# Designing a nanobody against a putative gamma-glutamylcyclotransferase from Zhongshania

Target sequence, possibly one domain of the protein: MTVVFTYGSLMCDDIMAAVTGSDTLLNEAAVLAGYKRYAILDEAFPAVVAEPLASVVGKVYTGVDETNLARLDAFEGEWYSRKSLQVRGVDEQSINAEVYVLRPEYSSVLAPWSWSYEYFLEHGRQAFMAQYIGYQRLFDR

Starting nanobody: QVQLQESGGGLVQAGGSLRLSCAASGNTFLIDTMGWYRQAPGKEREFVAAIARDGRTAYADSVKGRFTISRDNAKNTVYLQMNSLKPEDTAVYYCASTDLDYWGQGTQVTVSS

Backbone model:
């Protein structure tokens, strides 16, 4: 069983459930220090890169099994690598979690502005869910 | 949510010192890096100093050696010790957690020549 820290579209429990195939994953808020969350040019989803005095508020999901993780790896694709990092939980405890971090060779995809979850929920989620129908088609095979 | 409250601003003579405080309340576990920004009339807001939860710091070149940022995590409070103040330091000083887009209301610092 693995813990996964999410900071973008996967903070939506319904999206996480659709991607992993599991709707029973427990979650809680967490903070990833030393990283900054950026928008991606022409995409509704974000990326994080190392930045020493930045931090990202997101969610940890627990109980992620090997099948869930394989689906997450496929969903994230070649732009991201999965790293084992520490995040800070609601009780100030350190949690070892897997985090999808933008690979340096893809840094050109970053917008120069921060990604906003609130903006995603209001404006980007619909466009993402339209692509999600296409994503759902990949899994119906 | 998080609220940030600055205090300690005022009028001081050039060469003097002033200490600003910023108290955070609410869901303070969300806050990692806190910082100070300032805005003089007719100018854009500029970075002054930042401090991470683990104590790492950064300073703008214009204040290095004169200003010291510190924090007390138990009190959720960040401090800016400003020494050797110059008239150019006159501004409204804002406490912020910019990763979360939380800002205080600002405190005026006026340095008379």
């Amino acid at each position: 069983m693995t813990v996964v820290f999410t900071y973008g579209s996967l903070m939506c429990d319904d999206i996480m459930a659709a991607v992993t195939g599991s709707d029973t994953l427990l979650n809680e808020a967490a903070v990833l220090a030393g990283y900054k969350r950026y928008a991606i040019l022409d995409e509704a989803f974000p990326a994080v890169v190392a930045e020493p005095l930045a931090s990202v508020v997101g969610k940890v999901y627990t109980g992620v099994d090997e099948t869930n993780l394989a689906r997450l790896d496929a969903f994230e694709g070649e732009w991201y690598s999965r790293k084992s990092l520490q995040v800070r939980g609601v009780d100030e405890q350190s949690i070892n979690a897997e985090v999808y971090v933008l690979r340096p060779e893809y840094s050109s995809v970053l917008a120069p502005w921060s990604w906003s979850y609130e903006y995603f929920l209001e404006h980007g989620r619909q466009a993402f869910m339209a692509q999600y129908i296409g994503y759902q088609r990949l899994f119906d095979r | 949510q998080v609220q940030l409250q600055e205090s300690g601003g005022g009028l001081v003579q050039a060469g003097g010192s002033l200490r600003l405080s910023c108290a955070a309340s609410g869901n303070t576990f969300l806050i990692d890096t806190m910082g100070w920004y300032r805005q003089a009339p007719g100018k854009e807001r500029e970075f002054v100093a930042a401090i991470a939860r683990d104590g790492r710091t950064a300073y703008a070149d214009s204040v290095k050696g004169r200003f010291t940022i510190s924090r007390d995590n138990a009190k959720n409070t960040v401090y800016l010790q400003m020494n050797s103040l110059k008239p150019e330091d006159t501004a409204v000083y804002y406490c912020a957690s910019t990763d979360l887009d939380y800002w205080g209301q600002g405190t005026q610092v006026t340095v008379s020549s």

The site on the target consists of strand residues Ala29, Val31, Ala33, Lys36, Ser55, Val57, Arg88, Gly89 and Glu92, with loop residues Leu53, Ala54 and Val90. The binder reaches it with all three of its CDR loops. Numbering is sequential along each chain and follows no antibody scheme.

All structures here are models, and the effects on binding are estimates that no experiment has tested. Each mutant is made from, and compared with, the current lead, which is initially the starting nanobody.

## CDR1 and the target surface facing it

What does Asp32Leu do in the binder's CDR1?

Prediction: Affinity decreases sharply. Asp32 forms a salt bridge with target Arg88 and rests against target Ser55, whereas the mutant cannot be placed reliably. Leucine is similar in size but nonpolar, so it probably leaves the arginine without a polar partner.

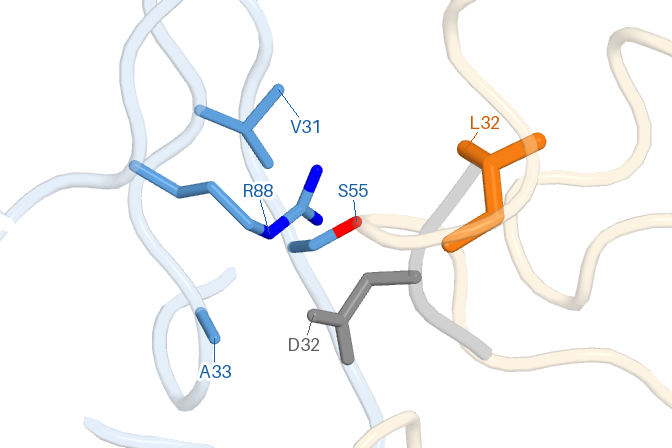
Asp32Leu laid onto the earlier pose near target Ser55 and Arg88, with the old side chain gray, the new one orange and target residues blue. In every panel, a dashed line is a polar contact in that particular model; only those that persist from model to model count as bonds in the text.

How does Phe29Tyr/Asp32Glu, also in CDR1, compare?

Prediction: It ranks far worse. Binder Phe29 lies against target Ala29 and Val90, and its backbone hydrogen-bonds to target Arg88. Tyrosine adds a hydroxyl near that nonpolar patch, while glutamate lengthens the acid facing Arg88. Either could spoil the fit, but the mutant has no dependable pose and the two effects cannot be separated.

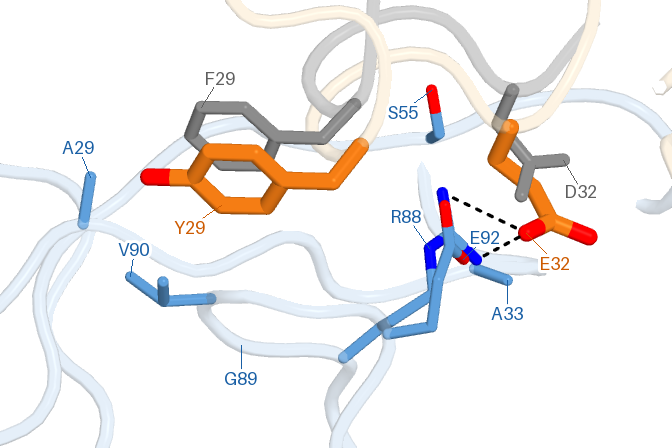
Phe29Tyr/Asp32Glu with target Ala29, Ser55, Arg88 and Val90.

What happens with Thr33Asn/Arg56Ser, which spans CDR1 and CDR2?

Prediction: The effect is strongly negative. In the current lead, both binder residues press on target Leu53. Thr33 also hydrogen-bonds to that residue's backbone, and Arg56 to the backbone of target Pro52. The mutant's placement is uncertain, and this pair alone cannot show which mutation is responsible.

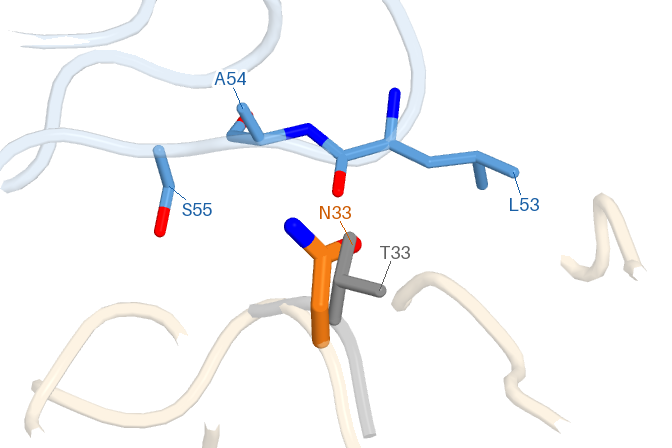
Thr33Asn with target Leu53, Ala54 and Ser55.

## Beside target Leu53 and Val57

What is the effect of Ala58Val in CDR2?

Prediction: The mutant binds more weakly. Binder Ala58 only grazes target Leu53, and no reliable pose emerges with valine. A branched side chain may fit poorly here, though such a faint contact explains little.

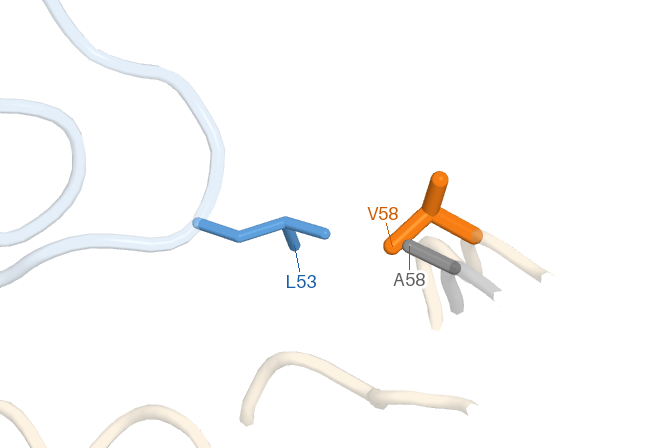
Ala58Val beside target Leu53.

How does Leu100Glu in CDR3 fare?

Prediction: Affinity decreases. Binder Leu100 sits against target Val57, but glutamate keeps no consistent contact with the target. A carboxylate is probably a poor neighbor for this nonpolar side chain. Elsewhere, binder Phe29 gains a contact with target Gly89, yet the current lead stays ahead.

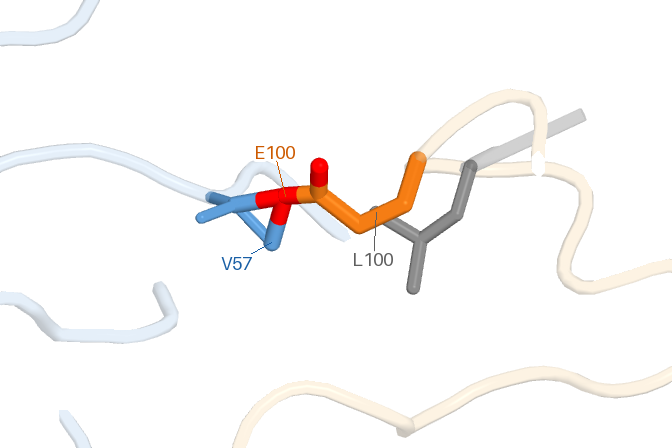
Leu100Glu near target Val57.

## Around target Arg88 and Leu53

What follows from reversing a CDR2 charge with Arg53Glu?

Prediction: The mutant ranks much worse. Binder Arg53 makes a salt bridge with target Glu92 and lies against target Arg88, despite their shared positive charge. Glutamate might seem a natural partner for Arg88, but the complex no longer models convincingly. Losing the bridge and placing an acid near Glu92 likely outweigh any such attraction.

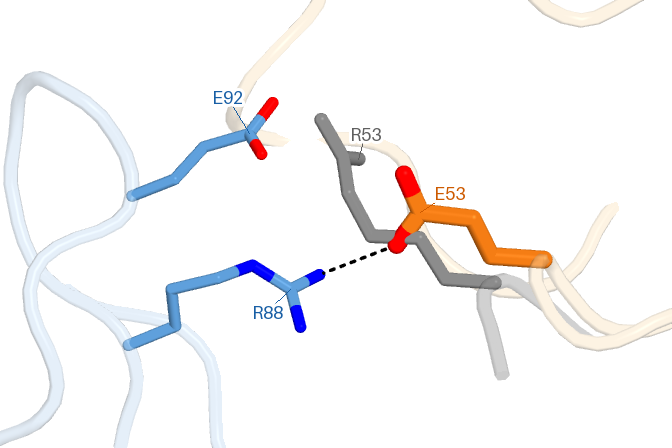
Arg53Glu with target Arg88 and Glu92.

What does Arg56Ser/Thr57Asn do in CDR2?

Prediction: Affinity increases, and this mutant becomes the current lead. Binder Ser56 gives up the arginine's hydrogen bond to target Pro52 and only brushes target Leu53. Binder Asn57 touches Leu53 as lightly as threonine did. The contacts do not explain the gain, and neither mutation can be credited alone. Since Ser56 is tolerated here, Thr33Asn becomes the likelier cause of the earlier pair's decline.

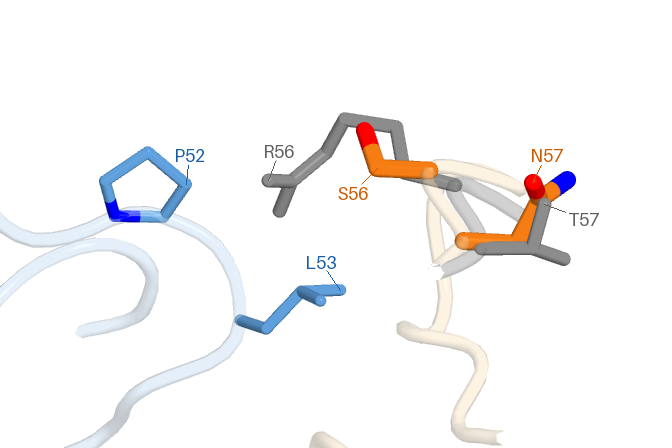
Arg56Ser/Thr57Asn with target Pro52 and Leu53.

With that pair carried forward, what does Asp32Arg do?

Prediction: Binding is much weaker. The mutation removes the acid paired with target Arg88, and the model finds no trustworthy arrangement. A long, positive side chain probably crowds and repels Arg88, which already has binder Arg53 nearby.

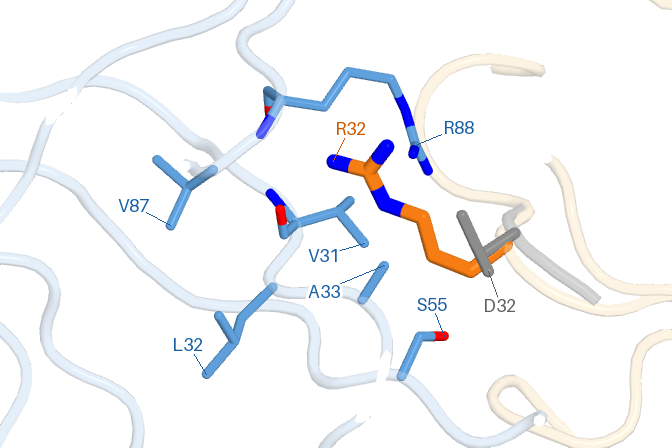
Asp32Arg laid onto the earlier pose, with target Val31, Ala33, Ser55 and Arg88.

How does Ser56Ala/Asn57Val in CDR2 compare?

Prediction: The effect is negative. Both binder positions have only marginal contact with target Leu53, before and after, so the nonpolar replacements add no real packing. Polar groups may suit this largely uncovered edge better, but the contacts do not settle the cause.

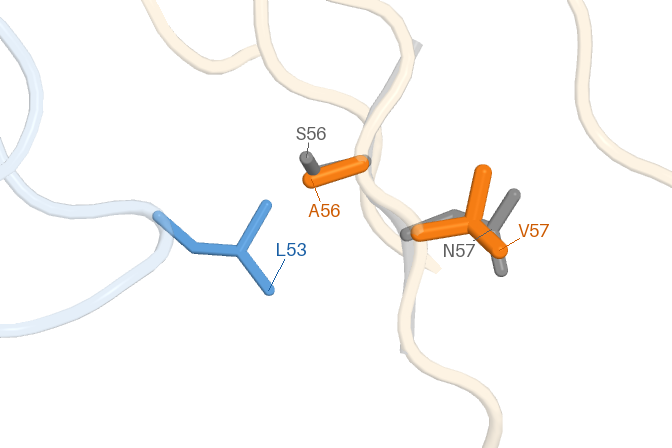
Ser56Ala/Asn57Val beside target Leu53.

What happens when Arg53Gln makes this CDR2 position neutral?

Prediction: Affinity falls steeply. Glutamine removes the like-charge pairing with target Arg88, but it cannot form the salt bridge to target Glu92, and the binder's pose becomes uncertain. Together with the glutamate result, this suggests that a long, positive side chain is worth the nearby repulsion.

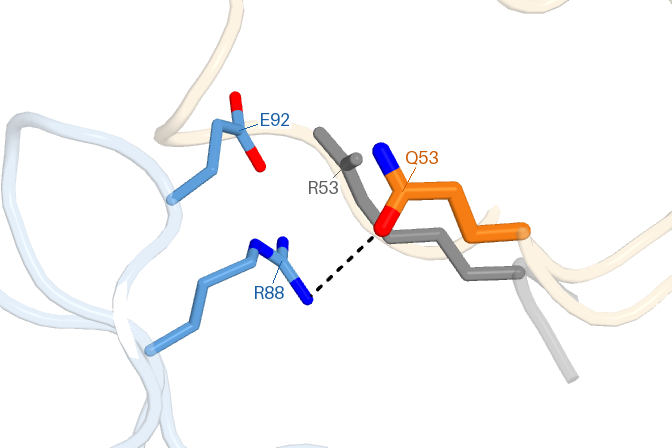
Arg53Gln with target Arg88 and Glu92.

## CDR3 and target Val57

What is the effect of Leu100Pro?

Prediction: The mutant binds more tightly and takes over as the current lead, retaining Ser56 and Asn57. Proline makes less contact with target Val57 than leucine did, and binder Asp99 loses its hydrogen bond to the backbone of target Ser55. These losses cannot account for the gain. Proline restricts the backbone and may favor a useful CDR3 shape, without bringing a charge to Val57 as glutamate did.

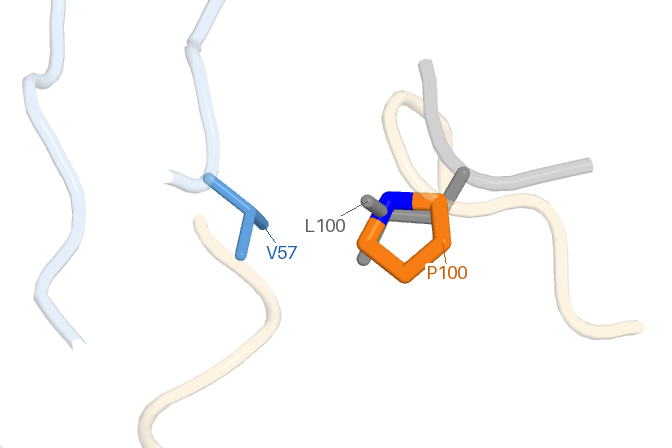
Leu100Pro near target Val57.

## The target segment from Arg88 to Glu92

How does Phe29Val in CDR1 fare?

Prediction: It ranks far below the current lead. There, binder Phe29 contacts target Ala29, Val90 and Glu92, and its backbone hydrogen-bonds to target Arg88 and Glu92. Valine still touches Val90 and Glu92 but loses Ala29 and both hydrogen bonds. The larger ring probably spans the patch and helps hold the CDR1 backbone in place.

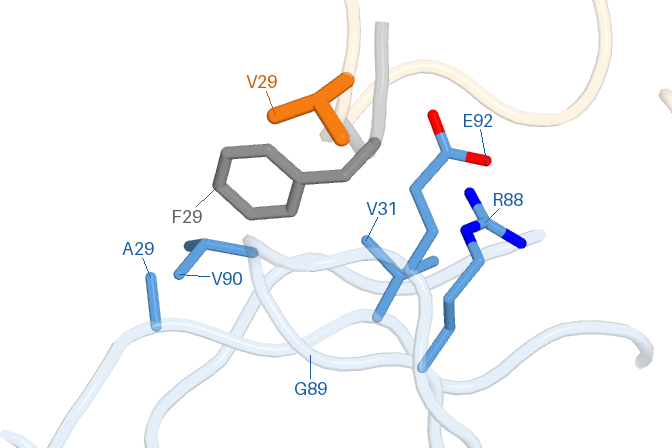
Phe29Val with target Ala29, Arg88, Val90 and Glu92.

What about Phe29Ser/Asn57Ala, across CDR1 and CDR2?

Prediction: The effect is large and negative. Serine removes the ring covering target Ala29 and Val90, while alanine replaces a residue that just skims target Leu53. No convincing pose remains. The valine result makes binder position 29 the main suspect, although a contribution from Asn57Ala cannot be excluded.

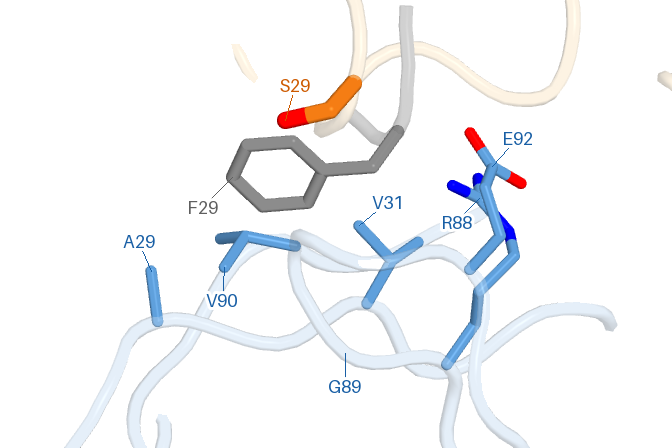
Phe29Ser with target Ala29, Arg88, Val90 and Glu92.

What does Arg53Lys do in CDR2?

Prediction: Affinity decreases, though less severely than with glutamate or glutamine. Lysine keeps the salt bridge to target Glu92 and still lies against the like-charged target Arg88, so the contacts do not explain the drop. Arginine's flat guanidinium group may stack on Arg88 and hydrogen-bond to Glu92 better than a single amine can.

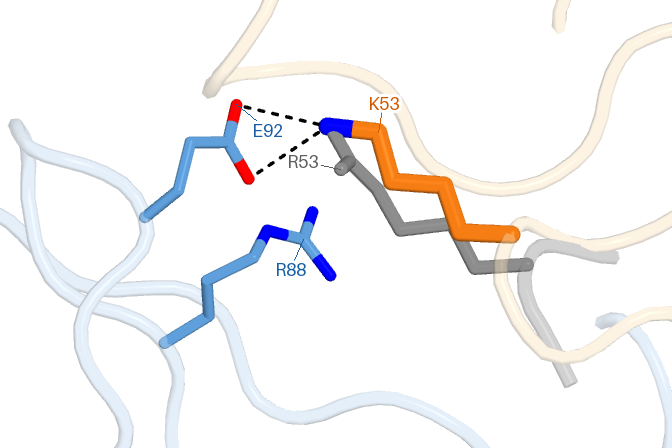
Arg53Lys with target Arg88 and Glu92.

How does Asp32Asn in CDR1 compare?

Prediction: Affinity is essentially unchanged, and the current lead is kept. Binder Asn32 replaces the salt bridge to target Arg88 with a hydrogen bond and settles against target Ala33 and Ser55. Binder Asp99 also regains its packing and backbone hydrogen bond with Ser55. Given the leucine and arginine results, a short side chain that accepts a hydrogen bond seems to matter more than negative charge itself.

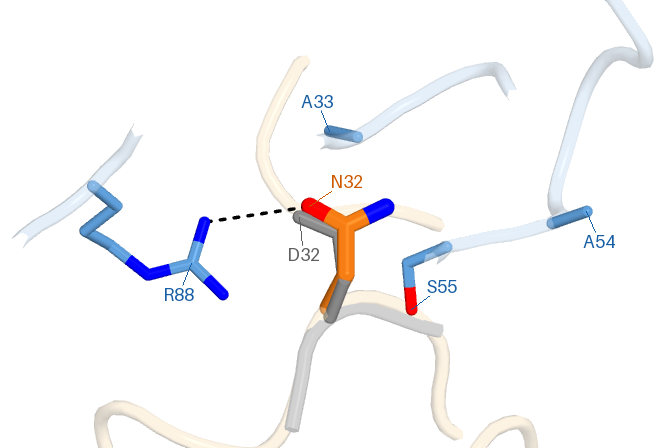
Asp32Asn with target Ala33, Ser55 and Arg88.

## The whole interface

The best design overall carries Arg56Ser/Thr57Asn/Leu100Pro. It ranks far better than the starting nanobody, and its modeled interface is moderately confident.

Final nanobody: QVQLQESGGGLVQAGGSLRLSCAASGNTFLIDTMGWYRQAPGKEREFVAAIARDGSNAYADSVKGRFTISRDNAKNTVYLQMNSLKPEDTAVYYCASTDPDYWGQGTQVTVSS

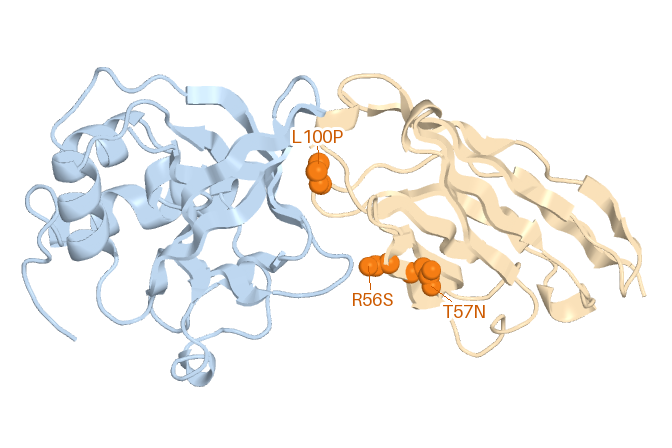
The final complex, with the target pale blue, the binder pale orange and the side chains that differ from the start as orange spheres.

## What this target wants from a binder

The predictions favor an interface built around target Arg88, Val90 and Glu92. Binder position 29 does best with phenylalanine covering target Ala29 and Val90. Position 32 suits aspartate or asparagine as a short polar partner for Arg88. Position 53 prefers arginine, bridging to Glu92, with lysine a weaker substitute.

Binder Thr33 is worth keeping for its packing and backbone hydrogen bond with target Leu53, although it was never changed alone. The final model also has binder Thr28 hydrogen-bonding to target Glu92, Leu30 against target Val57, the Ile31 backbone bonding to target Arg88, and Asp99 forming a salt bridge with target Lys36. Those four binder positions were not varied.

At the edges, the predictions favor the polar pair Ser56 and Asn57, alanine at binder position 58 and proline at 100, none of which makes extensive contact. They argue against shrinking Phe29, putting leucine or arginine at 32, removing the positive charge at 53, making 56 and 57 both nonpolar, enlarging 58 to valine, or placing glutamate at 100.